# A nanobody against a CHAP domain-containing protein

The target is a CHAP domain-containing protein from Pseudomonadota.

Target sequence: MADPINETAARIIAACESNWDAWKSDCSGFLKAVASDLGVLLQGNANAIGNYLENAADWQNLGTDKATAQMRANSGMLVVGSLNASGHGHVVVIVATDAAHVQPVGYWGRFGSVGRKNTTINYSWNNADLAQVKFYARTIF

Starting nanobody, numbered sequentially along the chain: EVQLVESGGGVVQPGGSLRLSCVASRIPISRLFVAWYRQTPGNQRDWLATIINDSLLLYADSVKGRFTVSRDNAKNTVYLQMNSLRPEDTALYYCRDLKSDYWGQGTLVTVSS

In silico complex, binder last:
């Protein structure tokens, strides 16, 4: 059974939908635009954001714990999935869902292509990379 | 400057159904993210449901399966269909635009046992 959803989780999804058309081809740009609408400043590219989040005091480092990441998103926290890579890394926004999934549900832009919205993050990374994705959560509002 | 007006409240028996309307003016409803809330005397407003678009609907656990949010863009209206009503659903029901934080005036639903 999916974790309970609160009103703040709906606002995060709204921010993702509002920023989709402008940022669907830019993973860090999409995340920064969504965060900005929610009153959170993030800067730099995906690798820079990942490095920042790892040590940021106002973000909870969830490690690779996918179940907790989904639970935090359902509870109305801003949740970011991040994996650094040579060249450029990748970041996703995890969002609330009322359905049970093995993988967290998210939105992301994709540099040089088009990201995906409101779907499981196994579409964002291959299986080996997916196992390495780190999650970070913070309160908003 | 959006404006929202709720309607459709009334008195209904337990187990009955009621459809509330939230009519928007000055801004097309398709540009709004509309949420429904309810309030009983002495309590804070409880969130019930949000419609972001026709395929992206979110519900509080307390009403999931009984309440359905929908919209009709041609009528500039968001609906809350309430089924299997219970006495504890008695409340003042509000719609709210999440972008502007505008609240409607509310419509009263009474479920009499």
């Amino acid at each position: 059974m999916a974790d309970p959803i609160n009103e703040t989780a709906a606002r995060i999804i709204a921010a993702c939908e509002s920023n989709w058309d402008a940022w669907k081809s830019d993973c860090s740009g999409f995340l920064k635009a969504v965060a900005s609408d929610l009153g959170v400043l993030l800067q730099g590219n995906a690798n820079a954001i990942g490095n920042y989040l790892e040590n940021a005091a106002d973000w909870q480092n969830l490690g690779t714990d996918k179940a907790t990441a989904q639970m935090r998103a359902n509870s109305g926290m801003l949740v970011v999935g991040s994996l650094n890579a040579s060249g450029h890394g990748h970041v996703v926004v995890i969002v609330a869902t009322d359905a049970a999934h093995v993988q967290p549900v998210g939105y992301w832009g994709r540099f040089g292509s088009v990201g995906r919205k409101n779907t499981t993050i196994n579409y964002s990374w291959n299986n080996a990379d997916l196992a390495q994705v780190k999650f970070y959560a913070r309160t908003i509002f | 400057e959006v404006q929202l007006v709720e309607s459709g409240g009334g008195v209904v028996q337990p187990g009955g159904s009621l459809r509330l309307s939230c009519v928007a003016s000055r801004i097309p409803i398709s540009r709004l993210f509309v949420a429904w809330y309810r309030q009983t005397p002495g309590n804070q407003r409880d969130w019930l449901a949000t419609i972001i678009n026709d395929s992206l609907l979110l519900y509080a656990d307390s009403v999931k399966g009984r309440f359905t949010v929908s919209r009709d863009n041609a009528k500039n209206t968001v609906y809350l269909q309430m089924n299997s009503l219970r006495p504890e659903d008695t409340a003042l029901y509000y719609c709210r635009d999440l972008k502007s934080d505008y609240w409607g005036q509310g419509t009263l639903v009474t479920v009499s046992s």

Every structure and binding effect described here is a computational prediction rather than a measurement.

## CDR2 and the helical face around target Ile13

Step 1 is L58R, in CDR2, where the binder's Leu58 rests against target Ala10 and Ile13. The variant ranks far lower than the starting design, which remains the parent, the best design so far on which each step builds. No reliable pose emerges for it. The likely trouble is a long, charged side chain on a nonpolar patch that cannot compensate it for lost water.

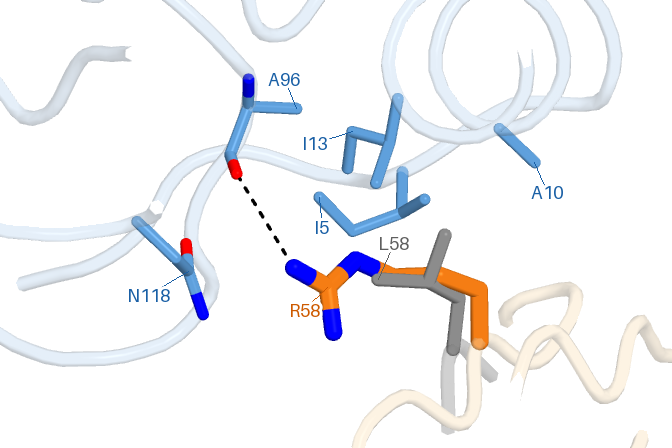
L58R beside target Ile5, Ala10 and Ile13, with the old side chain in gray, the new one in orange and target residues in blue. Throughout, dashed lines are the polar contacts of just the one model drawn; the text follows the consensus of the predictions, so the two can differ.

Step 2, L56M, changes another CDR2 leucine, which spans target Ile13 on the helix and Asn118 on a strand. This ranks lower, and its placement is uncertain. Methionine is also hydrophobic, so leucine's branched, less flexible shape may matter here.

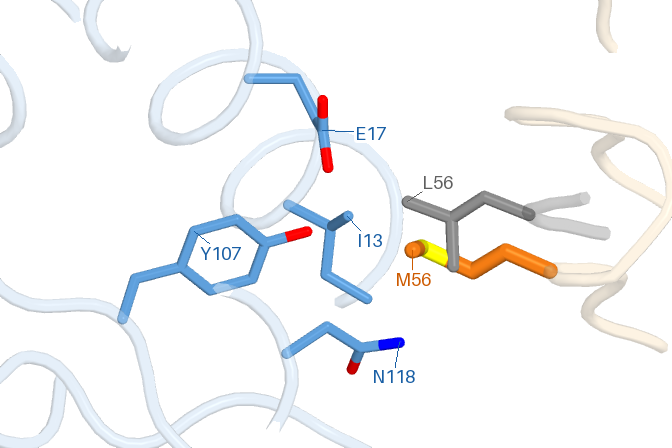
L56M with target Ile13, Glu17, Tyr107 and Asn118.

In step 3, N53T replaces a CDR2 asparagine that only grazes target Glu17. The design ranks higher and becomes the parent. Thr53 brushes Glu17 just as lightly, while binder Lys64 loses its hydrogen bond to the backbone of target Asp98. These contacts do not explain the gain.

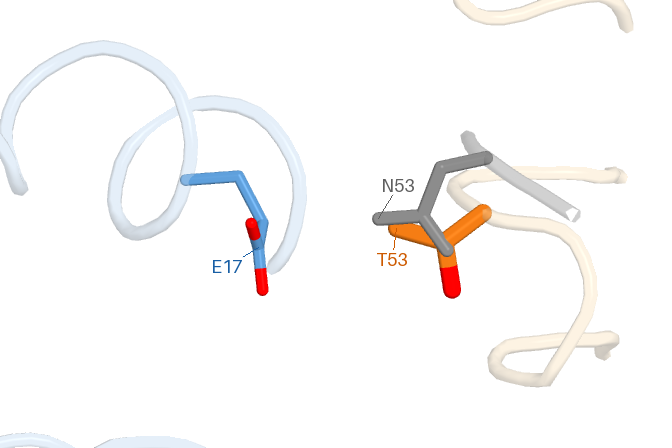
N53T next to target Glu17.

Step 4 makes I52Y in CDR2, where the isoleucine lies across target Ile13, Ala14 and Glu17. It ranks far lower, with no dependable pose. Alanine's small side chain lets the helix approach closely, probably leaving too little room for a ring.

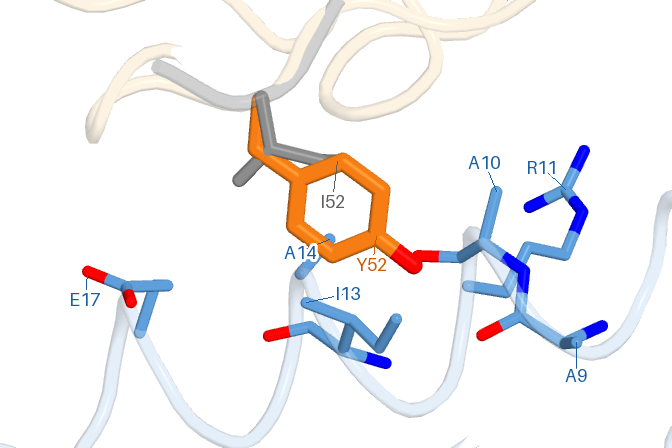
I52Y laid onto the parent's pose, with target Ile13, Ala14 and Glu17.

Step 5 combines two CDR2 mutations, L56R/L57F. In this parent, binder Leu56 leans on target Glu17, and binder Leu57 scarcely reaches target Asp98. The pair ranks far lower. Yet Arg56 lies against target Ile13 and Asn118 and hydrogen-bonds to Tyr107 and Asn118, while Phe57 makes no lasting contact. Binder Phe33 and Leu98 also pick up target Glu17 and Ala10, respectively. The added contacts do not account for the drop; desolvating the arginine may cost more than they return, but neither mutation is isolated.

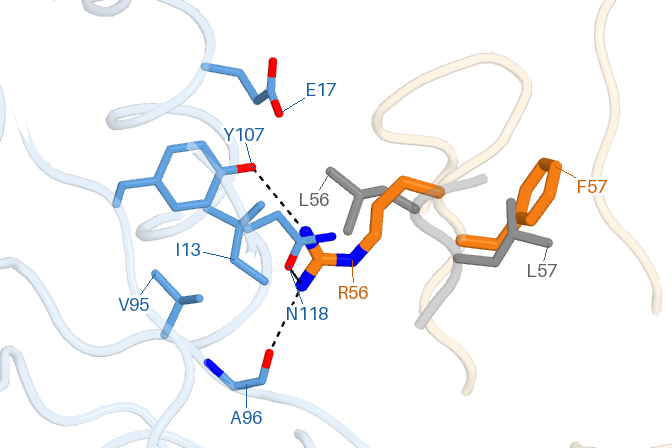
L56R/L57F with target Ile13, Glu17, Tyr107 and Asn118.

With I52F, step 6 again replaces the isoleucine covering target Ile13, Ala14 and Glu17. The result ranks far lower and cannot be placed with confidence. Since phenylalanine lacks tyrosine's hydroxyl, the ring itself looks like the shared problem.

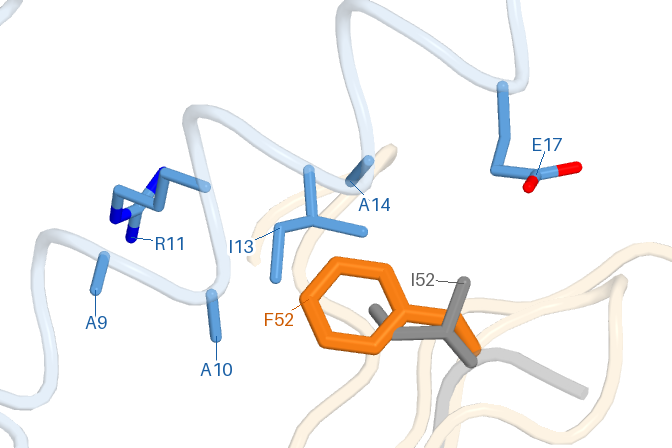
I52F laid onto the parent's pose, near target Ile13, Ala14 and Glu17.

Step 7, L56G, removes the side chain resting on target Glu17. This variant ranks far lower, and no clear binding mode appears. Glycine gives up the packing surface and may also loosen CDR2.

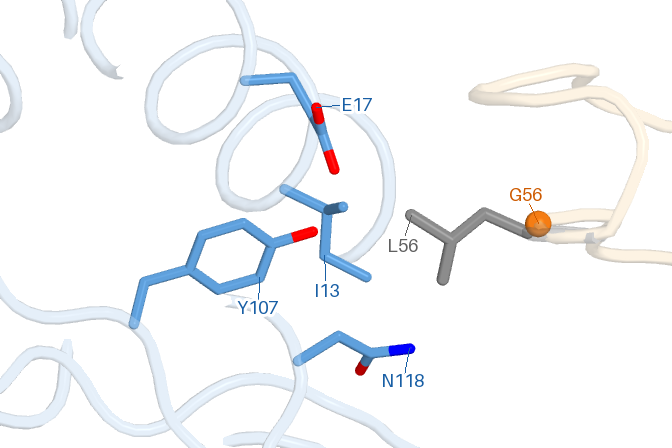
L56G beside target Ile13, Glu17 and Asn118.

In step 8, L58A trims the leucine that meets target Ala10 and Ile13. Alanine ranks far lower, without a trustworthy pose. No charge is introduced this time, which suggests that the site needs leucine's nonpolar volume.

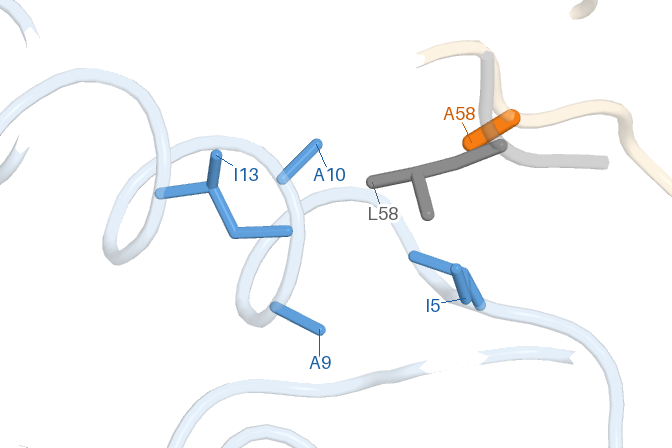
L58A with target Ile5, Ala9, Ala10 and Ile13.

## CDR2 and the CDR3 edge near target Arg11

Step 9 is I52Y/R96N. Binder Ile52 covers target Ile13, Ala14 and Glu17, while Arg96 of CDR3 sits near the similarly charged target Arg11. Together they rank far lower, leaving the pose unresolved. The tyrosine alone was enough for such a drop, so this says little about Asn96, except that it provides no rescue.

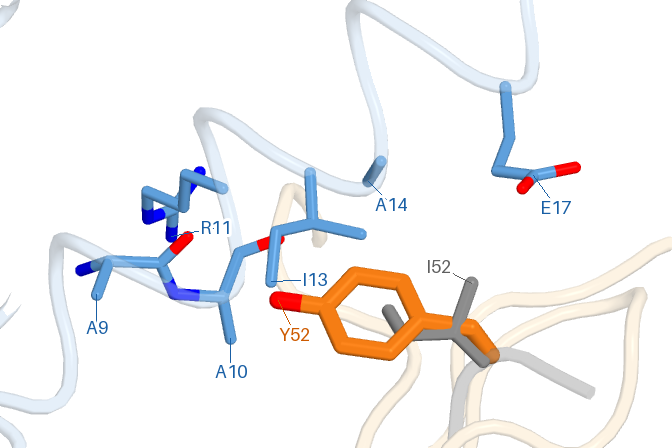
I52Y laid onto the parent's pose, among target Ala10, Ile13, Ala14 and Glu17.

Step 10 tries L58N at the contact with target Ala10 and Ile13. It ranks far lower and yields no convincing complex. Asparagine branches much as leucine does, but its amide probably finds no hydrogen-bond partners among these hydrocarbon side chains.

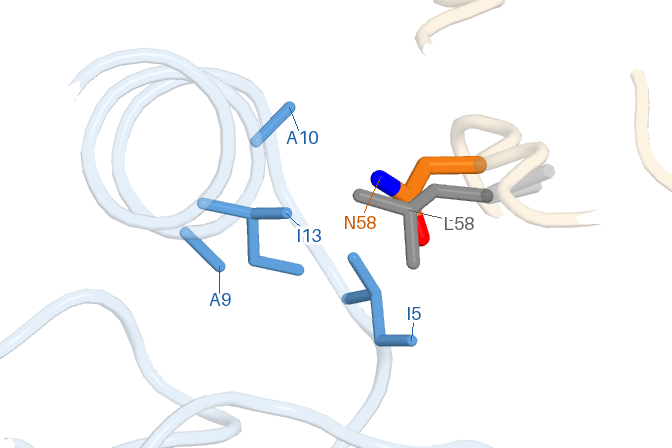
L58N facing target Ile5, Ala10 and Ile13.

Step 11 introduces S55D/L98I. Ser55 in CDR2 has no persistent target contact, and Leu98 in CDR3 lies against target Arg11. The combination ranks higher, and both mutations join N53T in the parent. Asp55 likewise has no stable partner, Ile98 keeps the contact with Arg11, and binder Asp101 loses its salt bridge to that arginine. Isoleucine may fit better there, or aspartate may influence the CDR2 loop, but their effects cannot be separated.

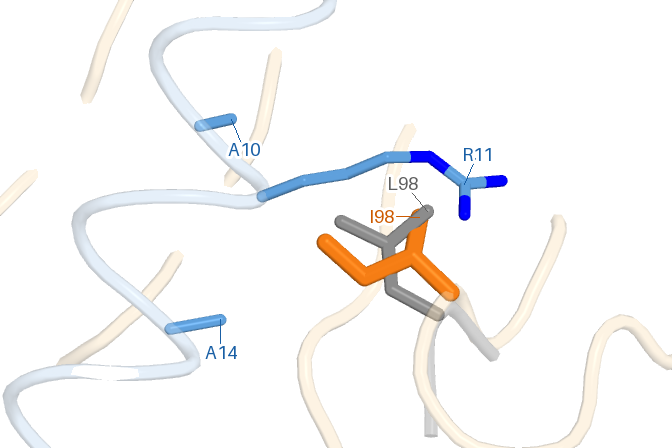
L98I with target Ala10, Arg11 and Ala14.

## The patch formed by target Ile5, Ala10, Ile13 and Asn118

Step 12 applies L56G to the new parent, whose Leu56 contacts target Ile13 and Asn118. Once more it ranks far lower, with no reliable pose. The leucine seems to be needed whichever target neighbours it is modelled against.

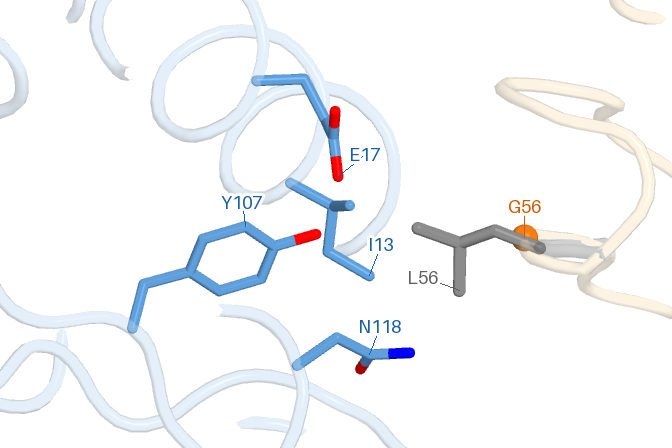
L56G laid onto the parent's pose, with target Ile13, Tyr107 and Asn118.

In step 13, L56A/I98V shortens both the leucine on target Ile13 and Asn118 and the isoleucine on target Arg11. The double mutant ranks far lower, and its position on the target is unclear. Lost packing at binder position 56 would agree with the glycine results, although Val98 could contribute.

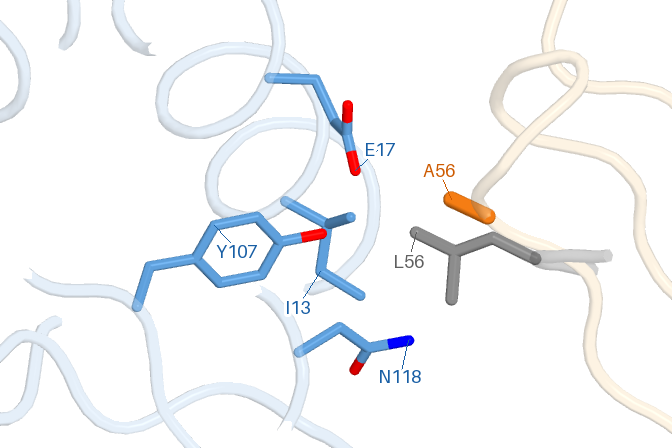
L56A near target Ile13, Glu17 and Asn118.

Step 14, L58I, swaps in an isomer where the leucine now touches target Ile5, Ala10 and Ile13. This ranks lower, though by less than the earlier replacements here. Ile58 keeps the same partners, binder Phe33 reaches target Ser18, and binder Lys64 forms a salt bridge with target Asp98, but binder Leu56 loses target Asn118. Branching closer to the backbone may preserve the hydrophobic contact while shifting how CDR2 sits.

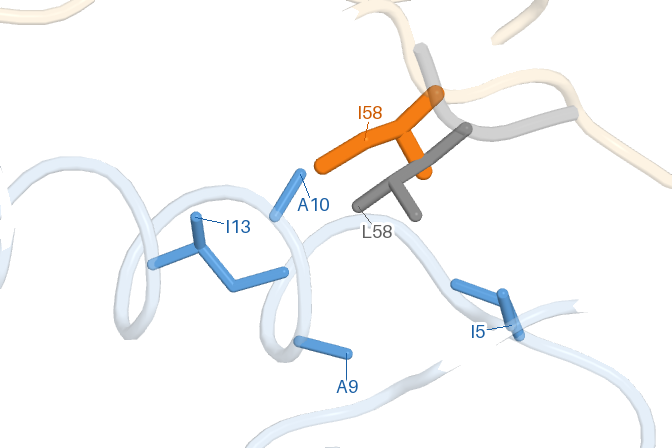
L58I against target Ile5, Ala10 and Ile13.

Step 15 makes L58D, replacing the same leucine on target Ile5, Ala10 and Ile13. Aspartate ranks far lower and gives no credible pose. Burying a carboxylate among nonpolar side chains is presumably too costly.

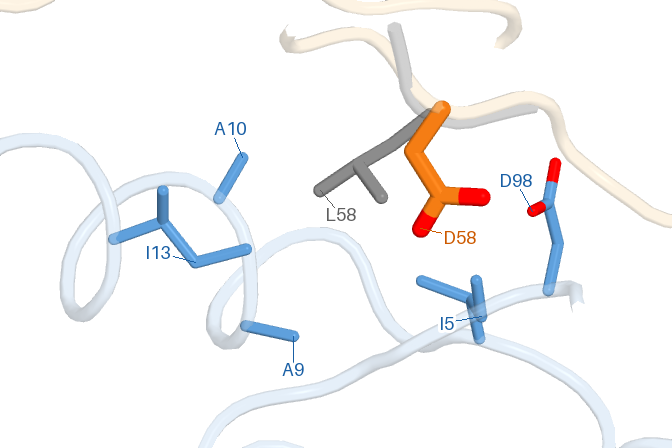
L58D laid onto the parent's pose, with target Ile5, Ala10, Ile13 and Asp98.

Step 16 is T50I/I52K in CDR2, where Thr50 sits on target Ala10 and Ile52 on target Ile13 and Glu17. The variant ranks far lower, with no well-defined complex. Lysine could in principle pair with Glu17, but it probably cannot reproduce isoleucine's compact fit. The larger Ile50 may share responsibility.

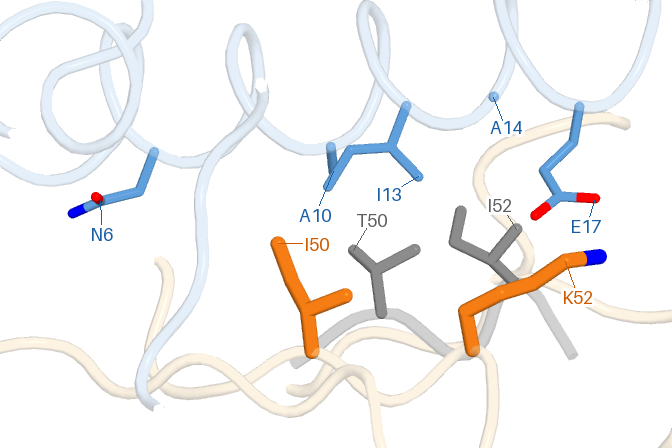
T50I/I52K with target Ala10, Ile13, Ala14 and Glu17.

## The charged target residues Glu7, Arg11 and Glu17

Step 17, R96K, changes the CDR3 arginine, which in this parent forms a salt bridge with target Glu7 while lying close to target Arg11. Lysine ranks higher and is carried forward. It holds no consistent target contact, so the salt bridge and the close approach of like charges both disappear. Relief of that repulsion plausibly outweighs the lost pairing.

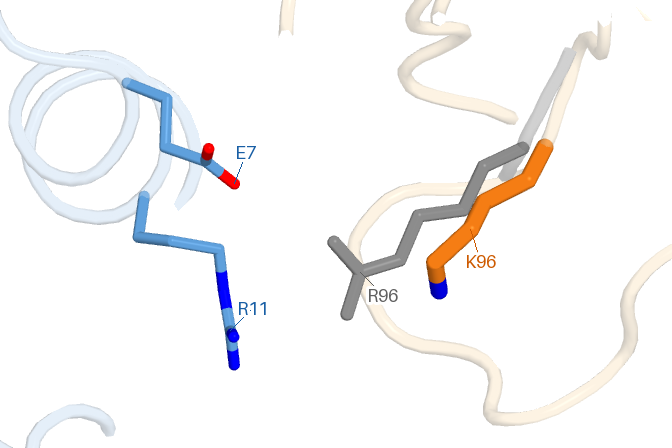
R96K with target Glu7 and Arg11.

In step 18, I52D replaces the isoleucine now touching target Ala10, Ile13 and Glu17. It ranks far lower, and no pose can be trusted. The likely penalties are lost hydrophobic packing and a negative charge beside Glu17.

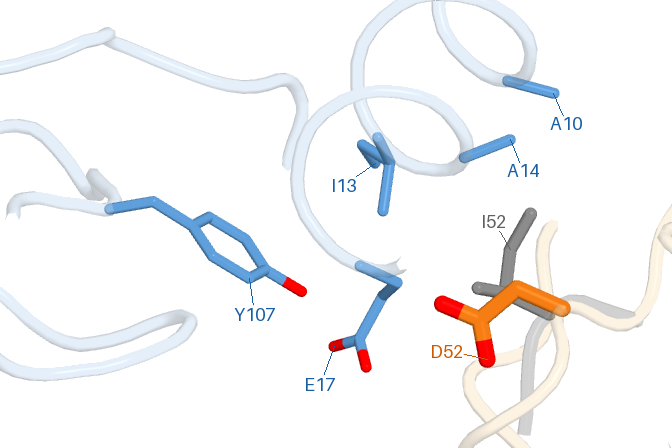
I52D laid onto the parent's pose, beside target Ala10, Ile13 and Glu17.

## The interface as a whole

The best design is the one from step 17, carrying N53T/S55D/R96K/L98I. It ranks far higher than the start, and its interface is predicted with confidence.

Final sequence: EVQLVESGGGVVQPGGSLRLSCVASRIPISRLFVAWYRQTPGNQRDWLATIITDDLLLYADSVKGRFTVSRDNAKNTVYLQMNSLRPEDTALYYCKDIKSDYWGQGTLVTVSS

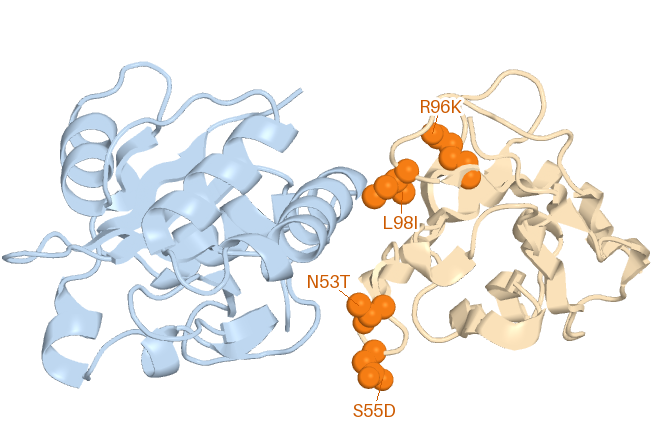
The final complex, with the target in pale blue, the binder in pale orange and side chains that differ from the start as orange spheres.

The predictions favor medium-sized, branched aliphatic side chains gathered around target Ile13. Binder Ile52 also covers target Ala10 and Glu17, Leu56 extends to target Asn118, and Leu58 meets target Ile5 and Ala10. Every variant altering one of these ranks lower, even with the conservative L56M or L58I. The clearest things to avoid are rings or an acid at 52, loss of the side chain at 56, and small, polar or charged residues at 58.

Around that core, binder Phe33 rests on target Ala14 and Thr50 on target Ala10. From the framework, Trp47 contacts target Ile5 and Glu7, and Tyr37 hydrogen-bonds to that glutamate. None of these is mutated on its own, so their preferences remain open.

Near target Arg11, the favored design has an aliphatic side chain at binder position 98 and lysine rather than arginine at 96. Extra polar contacts are a poor guide to predicted binding here, since each step that ranks higher gives up a hydrogen bond or a salt bridge. The predictions favor keeping the hydrophobic CDR2 core intact and making modest changes around its rim.